The surface this binder covers is a patch of helices and adjoining loops on a Cro/C1-type helix-turn-helix DNA-binding protein from Paenibacillaceae. The binder is an antibody Fv, with residues numbered sequentially along each chain. Every structure and every effect on binding here is computed, and none is measured.

Target: MRRELGRCRLGVVLDEIGWSQQDLSDYSAVPKSVISRALSEEPDQKRKISLRDAIAITDAIYVVTGKYYHPRELYEGTLMPPSRRSEGES

Starting design: VH: QVQLVQSGAEVKKTGSSVKVSCKASGYNITHLLMHWVRQAPGQALEWMGHFDPKDDNGKYNDKFKGRVTLTVDRSMSTAYMELSSLRSEDTAMYYCKTETANGDYWGQGTMVTVSS VL: DIVMTQSPDSLAVSLGERATINCKSSQSLFIDLIKLHSLTWYQQKPGQPPKLLIYWASKRASGVPDRFSGSGSGTDFTLTISSLQAEDVAVYYCQNKLNGIFTFGQGTKVEIK

Here is the predicted structure of the unmutated complex.
């Protein structure tokens, strides 16, 4: 069985860097409709971000702002066992 | 409203170090890069480096390699620039700055004067 | 590293006349990923931090009067003040941010003739 992704964090990332959905669409060339569906609170409207779009998003953020996000950071959760946390995570 | 407030002017001897603070308000300091830019009197702007508090990762202008350390204290919402082994040519106004999609925000500047 | 060279170093222009400042980079500032040029213009008045005028070579920052315009591509860029006002007396800097490194031109001082 595939592991489930956690909540989408794209909204949190955009809030952190102060970007609108339109800003992200303009810089990443990801259609605004794709971004809107990734952020939707309506289950039947919500879509997972493809790897292609996640890379385009995080690359655009890096090139424009210098701030690095790994594409994995667009979704919540660690899939690693707690015993592998060496950075002092509690 | 994003605001950056820097520590006061410093007078230092050659060979010593200086640490300039930049207190951020109006946003979470971990969300944005903090840049440091200096300007010697009557001279051009010169980028010293930036720090990303998210990853504790800094990038430095090679001109200052080994002399500049950039840090952030998250609990005080304050960025720091430390310049060591000071020389007279380090006499300058030092600025912190950050950027958002729609904003370009600068501290008021900190004058550092280096004399023997 | 990228070298940014402005010309002229200083410029005297009569009120209401056009001021033109050039900026040349040692390599192309075009970013293929986003199809934009990493070229920013700043205005700086004595005793003040720099103020953003133009980013992405031609986009005016919020609150910047439309007499300021930026143009150019590749390695050659221009800031134009179409009708110089008294409050436009300042030093102007071009800047690029390629590879996360900020590089500034040496500045151009604009004065009233």
């Amino acid at each position: 069985m595939r592991r489930e992704l956690g909540r989408c964090r794209l909204g949190v990332v955009l809030d952190e860097i102060g970007w609108s959905q339109q800003d992200l669409s303009d810089y990443s060339a990801v259609p605004k409709s794709v971004i809107s569906r990734a952020l939707s609170e309506e289950p039947d409207q919500k879509r997972k971000i493809s790897l292609r779009d996640a890379i385009a998003i995080t690359d655009a953020i890096y090139v424009v702002t210098g701030k690095y996000y790994h594409p994995r950071e667009l979704y919540e959760g660690t899939l690693m066992p707690p015993s592998r946390r060496s950075e002092g995570e509690s | 409203q994003v605001q950056l407030v820097q520590s006061g002017a410093e007078v230092k001897k050659t060979g010593s170090s200086v640490k300039v603070s930049c207190k951020a308000s109006g946003y979470n300091i971990t969300h944005l890069l903090m840049h440091w830019v200096r300007q010697a009197p009557g001279q051009a702007l010169e980028w010293m480096g930036h720090f990303d508090p998210k990853d504790d990762n800094g990038k430095y202008n090679d001109k200052f390699k080994g002399r500049v350390t950039l840090t952030v204290d998250r609990s005080m919402s304050t960025a720091y620039m430390e310049l060591s082994s000071l020389r007279s040519e380090d006499t300058a106004m030092y600025y912190c700055k950050t950027e958002t999609a729609n904003g370009d925000y600068w501290g008021q500047g900190t004058m550092v004067t280096v004399s023997s | 590293d990228i070298v940014m060279t402005q010309s002229p170093d200083s410029l005297a222009v009569s009120l209401g006349e056009r001021a033109t400042i050039n900026c040349k980079s040692s390599q192309s500032l075009f970013i293929d990923l986003i199809k934009l040029h990493s070229l920013t213009w700043y205005q700086q008045k004595p005793g003040q931090p720099p103020k953003l005028l133009i980013y992405w070579a031609s986009k005016r920052a919020s609150g910047v009067p439309d007499r300021f315009s930026g143009s150019g591509s590749g390695t050659d860029f221009t800031l134009t003040i179409s009708s110089l006002q008294a409050e436009d007396v300042a030093v102007y800097y071009c800047q690029n941010k390629l590879n996360g490194i900020f590089t500034f031109g040496q500045g151009t001082k604009v004065e009233i003739k």

At the outset, the light chain's CDR-L1 and CDR-L2 lay hydrophobic side chains over the target's Tyr27, Val63 and Val64. The heavy chain surrounds target Lys67, with a salt bridge from heavy Asp52, while heavy Lys54 pairs with target Glu73. Each step makes one or more swaps in the baseline, the best design so far.

Step 1. True or false: swapping light asparagine 99 to alanine weakens predicted binding.

Prediction: False, it strengthens it. Light Asn99, in CDR-L3, has no lasting contact with the target. Alanine rests against target Tyr62, and its backbone hydrogen-bonds to that of target Val63. A small nonpolar side chain probably lets the loop settle close enough for the backbones to meet. Elsewhere, heavy Asp55 gains a salt bridge to target Arg84. This design becomes the baseline.

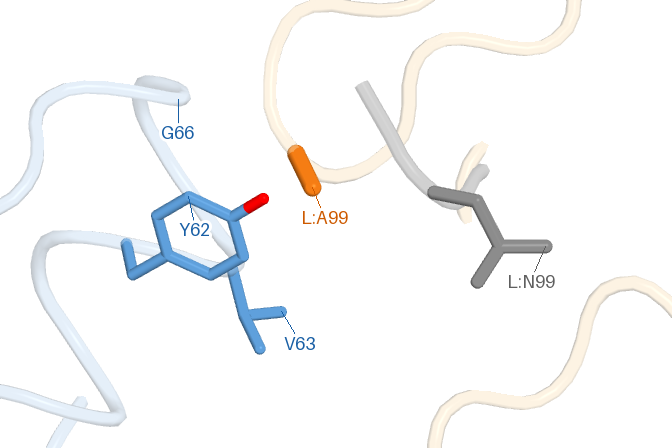
Light asparagine 99 to alanine near target Tyr62, Val63 and Gly66, with the old binder laid onto the new pose, the old side chain gray, the new one orange and target residues blue. Here and below, any dashes link polar atoms that lie close in one sampled model; some don't hold up in repeat predictions, and the text doesn't count them.

Step 2. Is binding better after swapping heavy leucine 33 to histidine, or not?

Prediction: Not better, and in fact far worse. Heavy Leu33, in CDR-H1, lies against target Gly66. Histidine touches both Gly66 and Lys67, but the backbone hydrogen bond from heavy Thr30 to Lys67 disappears, as do the contacts of heavy Asp55 and Asn57 with target Arg84. A rigid, polar ring may fit this spot poorly and displace the neighbouring loops. Leucine stays.

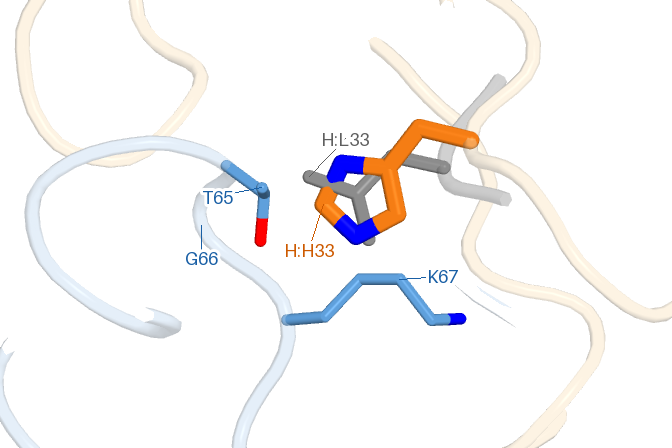
Heavy leucine 33 to histidine, with target Thr65, Gly66 and Lys67.

Step 3. Would you say that swapping heavy threonine 100 to isoleucine, together with light leucine 98 to tyrosine, gives tighter or looser binding?

Prediction: Tighter than the baseline. In CDR-H3, heavy Thr100 only grazes target Ile17, whereas isoleucine sits against target Gly18. In CDR-L3, light Leu98 hardly reaches target Val63, whereas tyrosine packs against it. Heavy Ala101 gains a hydrogen bond between its backbone and that of Ile17, although heavy Leu32 loses contact with that residue. Both larger side chains plausibly fill space at the interface, but we cannot divide the credit between them. Both enter the baseline.

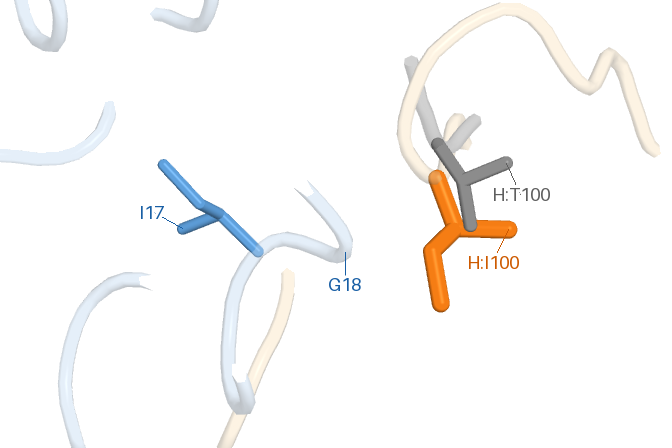
Heavy threonine 100 to isoleucine, with target Ile17 and Gly18.

Step 4. True or false: swapping heavy aspartate 55 to asparagine makes this a weaker binder.

Prediction: False, binding barely shifts. Removing the charge from this CDR-H2 residue ends its salt bridge with target Arg84, and the amide hydrogen-bonds to the backbone of target Tyr68 instead. Target Lys67 also loses its hydrogen bond with heavy Thr30 and its salt bridge with heavy Asp52. These polar contacts appear dispensable or exchangeable, perhaps because water competes for them. The baseline keeps aspartate.

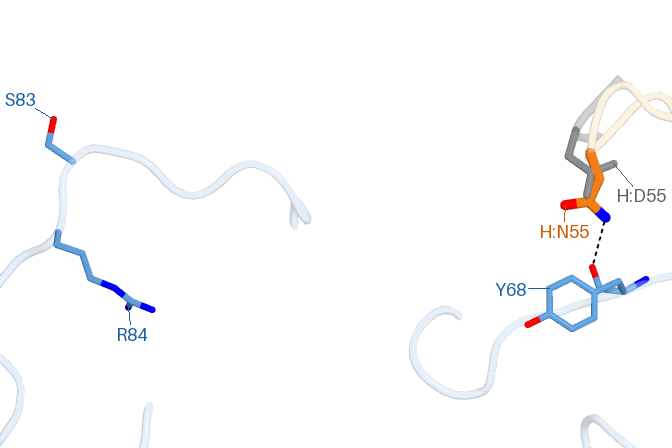
Heavy aspartate 55 to asparagine, with target Tyr68, Ser83 and Arg84.

Step 5. Does swapping light lysine 97 to tyrosine improve binding, or not?

Prediction: It does not, and binding is worse. Light Lys97, in CDR-L3, has no persistent partner on the target. Tyrosine leans on target Thr65 and hydrogen-bonds to its backbone, while heavy Ile100 comes away from target Gly18. The bulky ring may disturb how the two chains sit on the target, so a new contact need not be a net gain. Lysine remains.

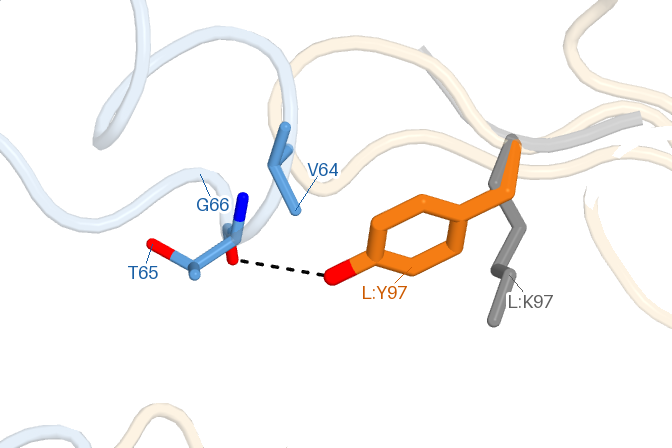
Light lysine 97 to tyrosine, with target Val64, Thr65 and Gly66.

Step 6. Could you tell me whether swapping heavy asparagine 57 to valine tightens or loosens binding?

Prediction: Neither, it binds about as well. Heavy Asn57, in CDR-H2, lies against target Arg84 and hydrogen-bonds to the backbone of target Ser86. Valine keeps the packing, but its side chain cannot form a hydrogen bond. That bond, made to a loop near the end of the target chain, seems to be worth little. The baseline is unchanged.

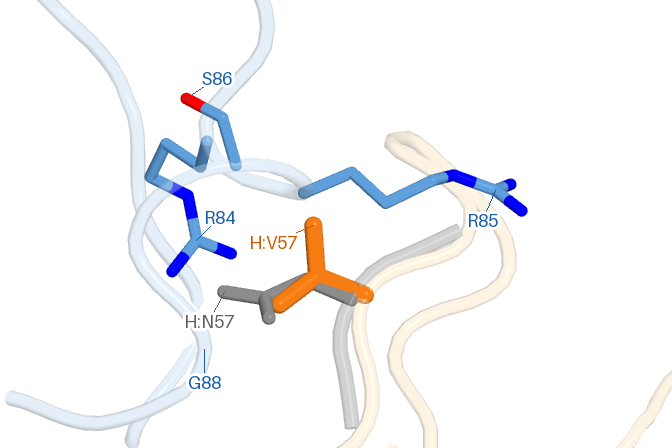
Heavy asparagine 57 to valine, with target Arg84, Arg85, Ser86 and Gly88.

Step 7. True or false: swapping light glycine 100 to asparagine weakens binding.

Prediction: True, and by a large margin. Light Gly100, in CDR-L3, just brushes target Thr65 and Gly66. Asparagine presses on Gly66 and hydrogen-bonds to its backbone, and light Lys97 gains a hydrogen bond to the backbone of target Val64. However, light Tyr98 leaves target Val63, light Ile34 shifts from target Tyr27 to Val63, and heavy Lys59 loses its hydrogen bond to target Tyr62. The loop probably needs glycine's small size or backbone freedom to sit properly. Glycine stays.

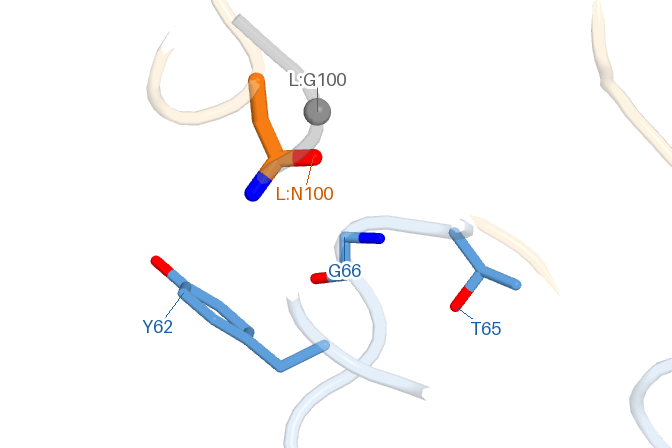
Light glycine 100 to asparagine, with target Tyr62, Thr65 and Gly66.

Step 8. Is binding any better after swapping light leucine 33 to isoleucine?

Prediction: No better, and essentially unchanged. Either side chain at this CDR-L1 position covers target Asp59 and Val63, as we might expect from isomers of similar hydrophobicity. Light Ile34 picks up target Ala60 and heavy Leu32 regains target Ile17, with no evident benefit. The baseline keeps leucine.

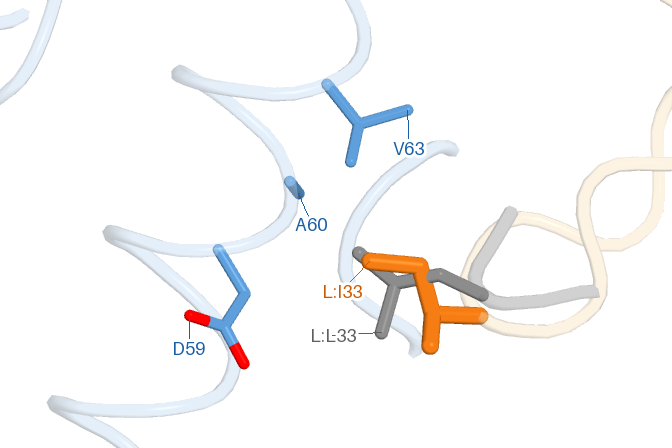
Light leucine 33 to isoleucine, with target Asp59, Ala60 and Val63.

Step 9. Would you expect tighter or looser binding from swapping heavy glutamate 99 to threonine along with light lysine 97 to tyrosine?

Prediction: Looser than the baseline. Heavy position 99, in CDR-H3, makes no sustained target contact as either residue. Light Tyr97 again reaches target Thr65 and its backbone, and heavy Ile100 again loses target Gly18. The tyrosine alone is unfavorable in step 5, so it is the likely cause, and threonine does not rescue it. Neither swap is kept.

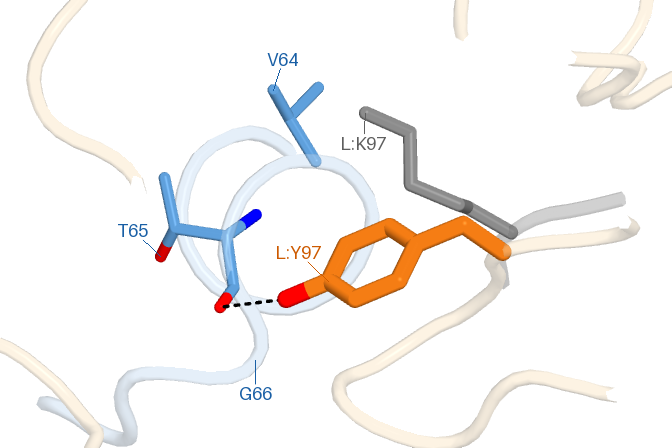
Light lysine 97 to tyrosine, with target Val64, Thr65 and Gly66.

Step 10. True or false: swapping heavy asparagine 57 to threonine gives a weaker binder.

Prediction: False, binding hardly moves. Threonine gives up both the packing against target Arg84 and the hydrogen bond to the backbone of target Ser86, and finds no regular partner in their place. This suggests that even the packing retained by valine matters little. Asparagine remains.

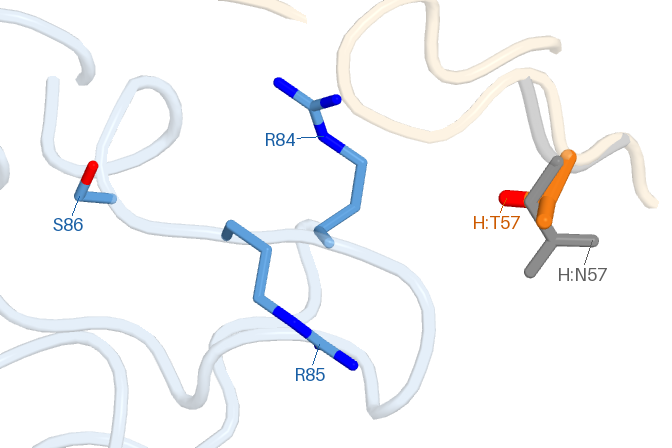
Heavy asparagine 57 to threonine, with target Arg84, Arg85 and Ser86.

Step 11. Is binding better or not after swapping heavy aspartate 55 to asparagine and light lysine 97 to tyrosine?

Prediction: Not better, but worse. Heavy Asn55 trades target Arg84 for the backbone of target Tyr68, and heavy Thr30 and Asp52 lose their bonds to target Lys67, all as in the neutral step 4. Suspicion therefore falls on light Tyr97, once more bonded to target Thr65. This time heavy Ile100 holds on to target Gly18, so losing that contact cannot be the whole explanation of the tyrosine's cost. The baseline stands.

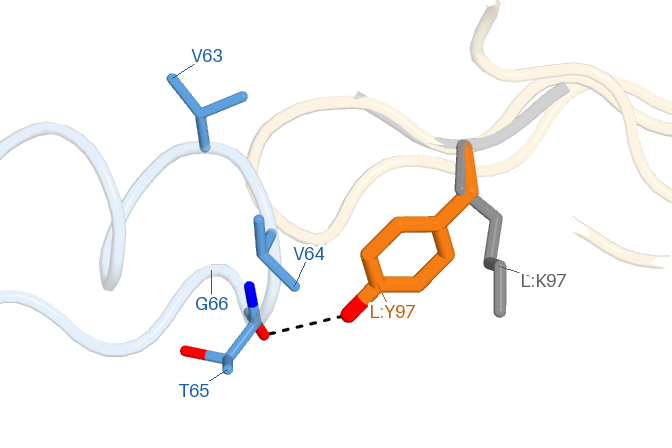
Light lysine 97 to tyrosine, with target Val63, Val64, Thr65 and Gly66.

Step 12. Can you say whether swapping light alanine 99 to aspartate makes binding tighter or looser?

Prediction: Much looser. Aspartate still touches target Tyr62 and even hydrogen-bonds to it, but alanine's backbone bond to target Val63 is gone. As in step 7, light Tyr98 leaves Val63, light Ile34 moves onto it, and light Lys97 bonds to the backbone of target Val64. Asparagine and aspartate both fare worse than alanine here, which suggests that a larger, polar side chain keeps CDR-L3 from seating closely. Alanine stays.

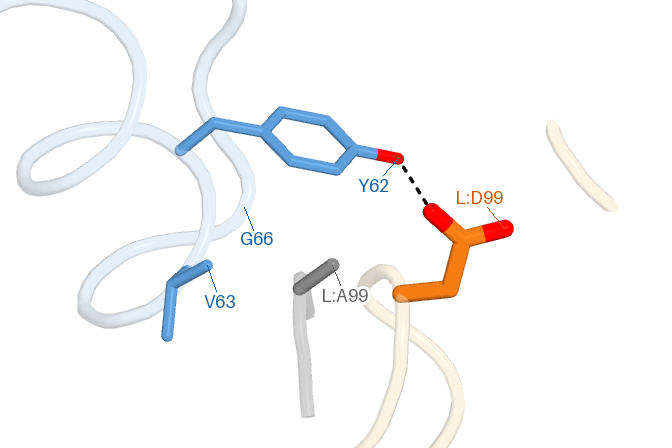
Light alanine 99 to aspartate, with target Tyr62, Val63 and Gly66.

Step 13. True or false: swapping heavy asparagine 57 to tyrosine and heavy isoleucine 100 to valine weakens binding.

Prediction: False, it is about the same. Heavy Tyr57 loses asparagine's hydrogen bond but spreads across target Arg84, Arg85 and Ser86. The backbones of heavy Asp56 and Gly58 bond to target Ser86 and Glu87 respectively, and heavy Asp52 packs against target Lys67. Meanwhile the shorter heavy Val100 only skims target Ile17 and Gly18, and heavy Lys59 lets go of target Tyr62. Gains and losses may cancel, or each may be small. Neither swap is carried forward.

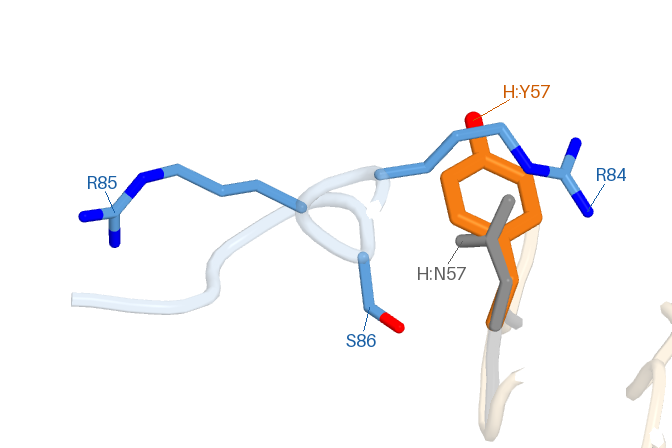
Heavy asparagine 57 to tyrosine, with target Arg84, Arg85 and Ser86.

Step 14. Does binding improve after swapping heavy asparagine 57 to glutamate, or not?

Prediction: It does not improve, but stays level. A negative charge might seem suited to target Arg84 and Arg85, yet glutamate forms no stable contact, and asparagine's links to Arg84 and Ser86 vanish. This target loop may be too mobile or exposed to reward a particular side chain. The baseline keeps asparagine.

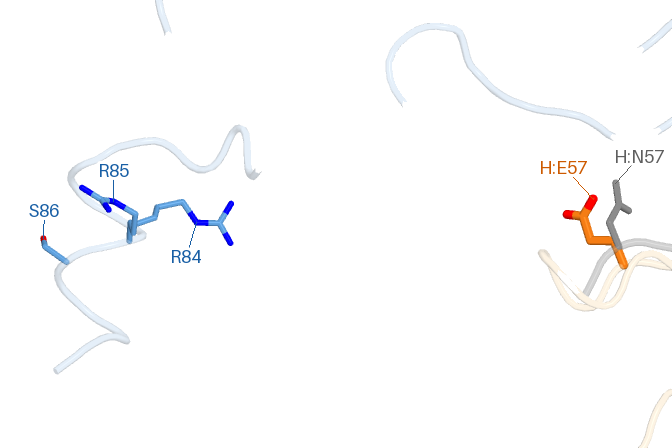
Heavy asparagine 57 to glutamate, with target Arg84, Arg85 and Ser86.

Step 15. Would you tell me whether swapping heavy histidine 31 to phenylalanine, with light lysine 97 to tyrosine, tightens or loosens binding?

Prediction: It loosens it. In CDR-H1, phenylalanine does what histidine does, resting on target Glu16 while its backbone hydrogen-bonds to target Lys67. Light Tyr97 makes its familiar contacts with target Thr65. The contacts do not explain the decline, but the tyrosine's showing on its own makes it the likelier cause. Neither swap is kept.

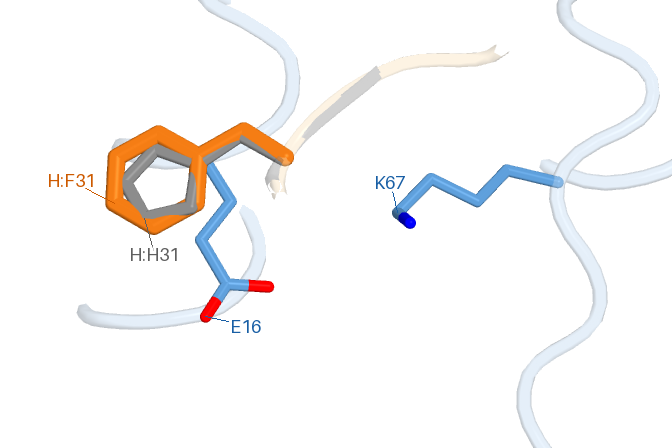
Heavy histidine 31 to phenylalanine, with target Glu16 and Lys67.

The best design overall is the one from step 3, carrying light asparagine 99 to alanine, light leucine 98 to tyrosine and heavy threonine 100 to isoleucine. It is predicted to bind far better than the start, and its interface is modelled with confidence.

Final design: VH: QVQLVQSGAEVKKTGSSVKVSCKASGYNITHLLMHWVRQAPGQALEWMGHFDPKDDNGKYNDKFKGRVTLTVDRSMSTAYMELSSLRSEDTAMYYCKTEIANGDYWGQGTMVTVSS VL: DIVMTQSPDSLAVSLGERATINCKSSQSLFIDLIKLHSLTWYQQKPGQPPKLLIYWASKRASGVPDRFSGSGSGTDFTLTISSLQAEDVAVYYCQNKYAGIFTFGQGTKVEIK

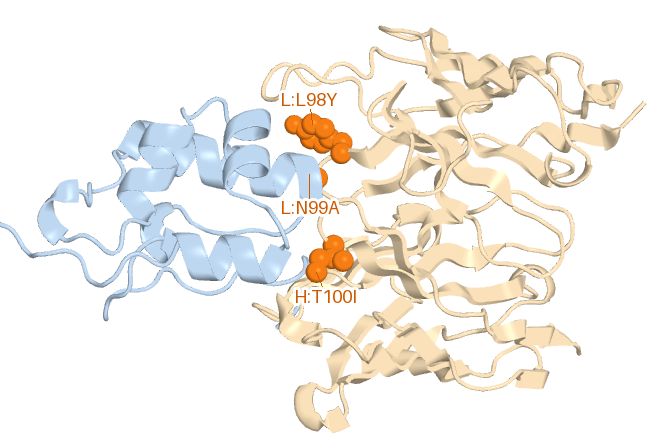
The whole final complex, with the target pale blue, the binder pale orange and the side chains that differ from the start as orange spheres.

So what does this target want from a binder? The predictions favor a close fit over its stretch from Tyr62 to Lys67. In CDR-L3 that means a small nonpolar alanine at light 99, where the backbone meets target Val63, and glycine at light 100. They also favor, as a pair, aromatic light Tyr98 against Val63 and hydrophobic heavy Ile100 against target Gly18. Aliphatic heavy Leu33 suits target Gly66, and either leucine or isoleucine serves at light 33. Light Ile34, Leu36 and Trp56 cover target Tyr27 and heavy Lys54 pairs with target Glu73, though no swap tests them.

The predictions are largely indifferent to the side chain at heavy 57 and to the charge at heavy 55, both facing the target's Arg84 loop. They disfavor histidine at heavy 33, tyrosine at light 97, asparagine or aspartate at light 99, and asparagine at light 100, even where these residues add contacts of their own.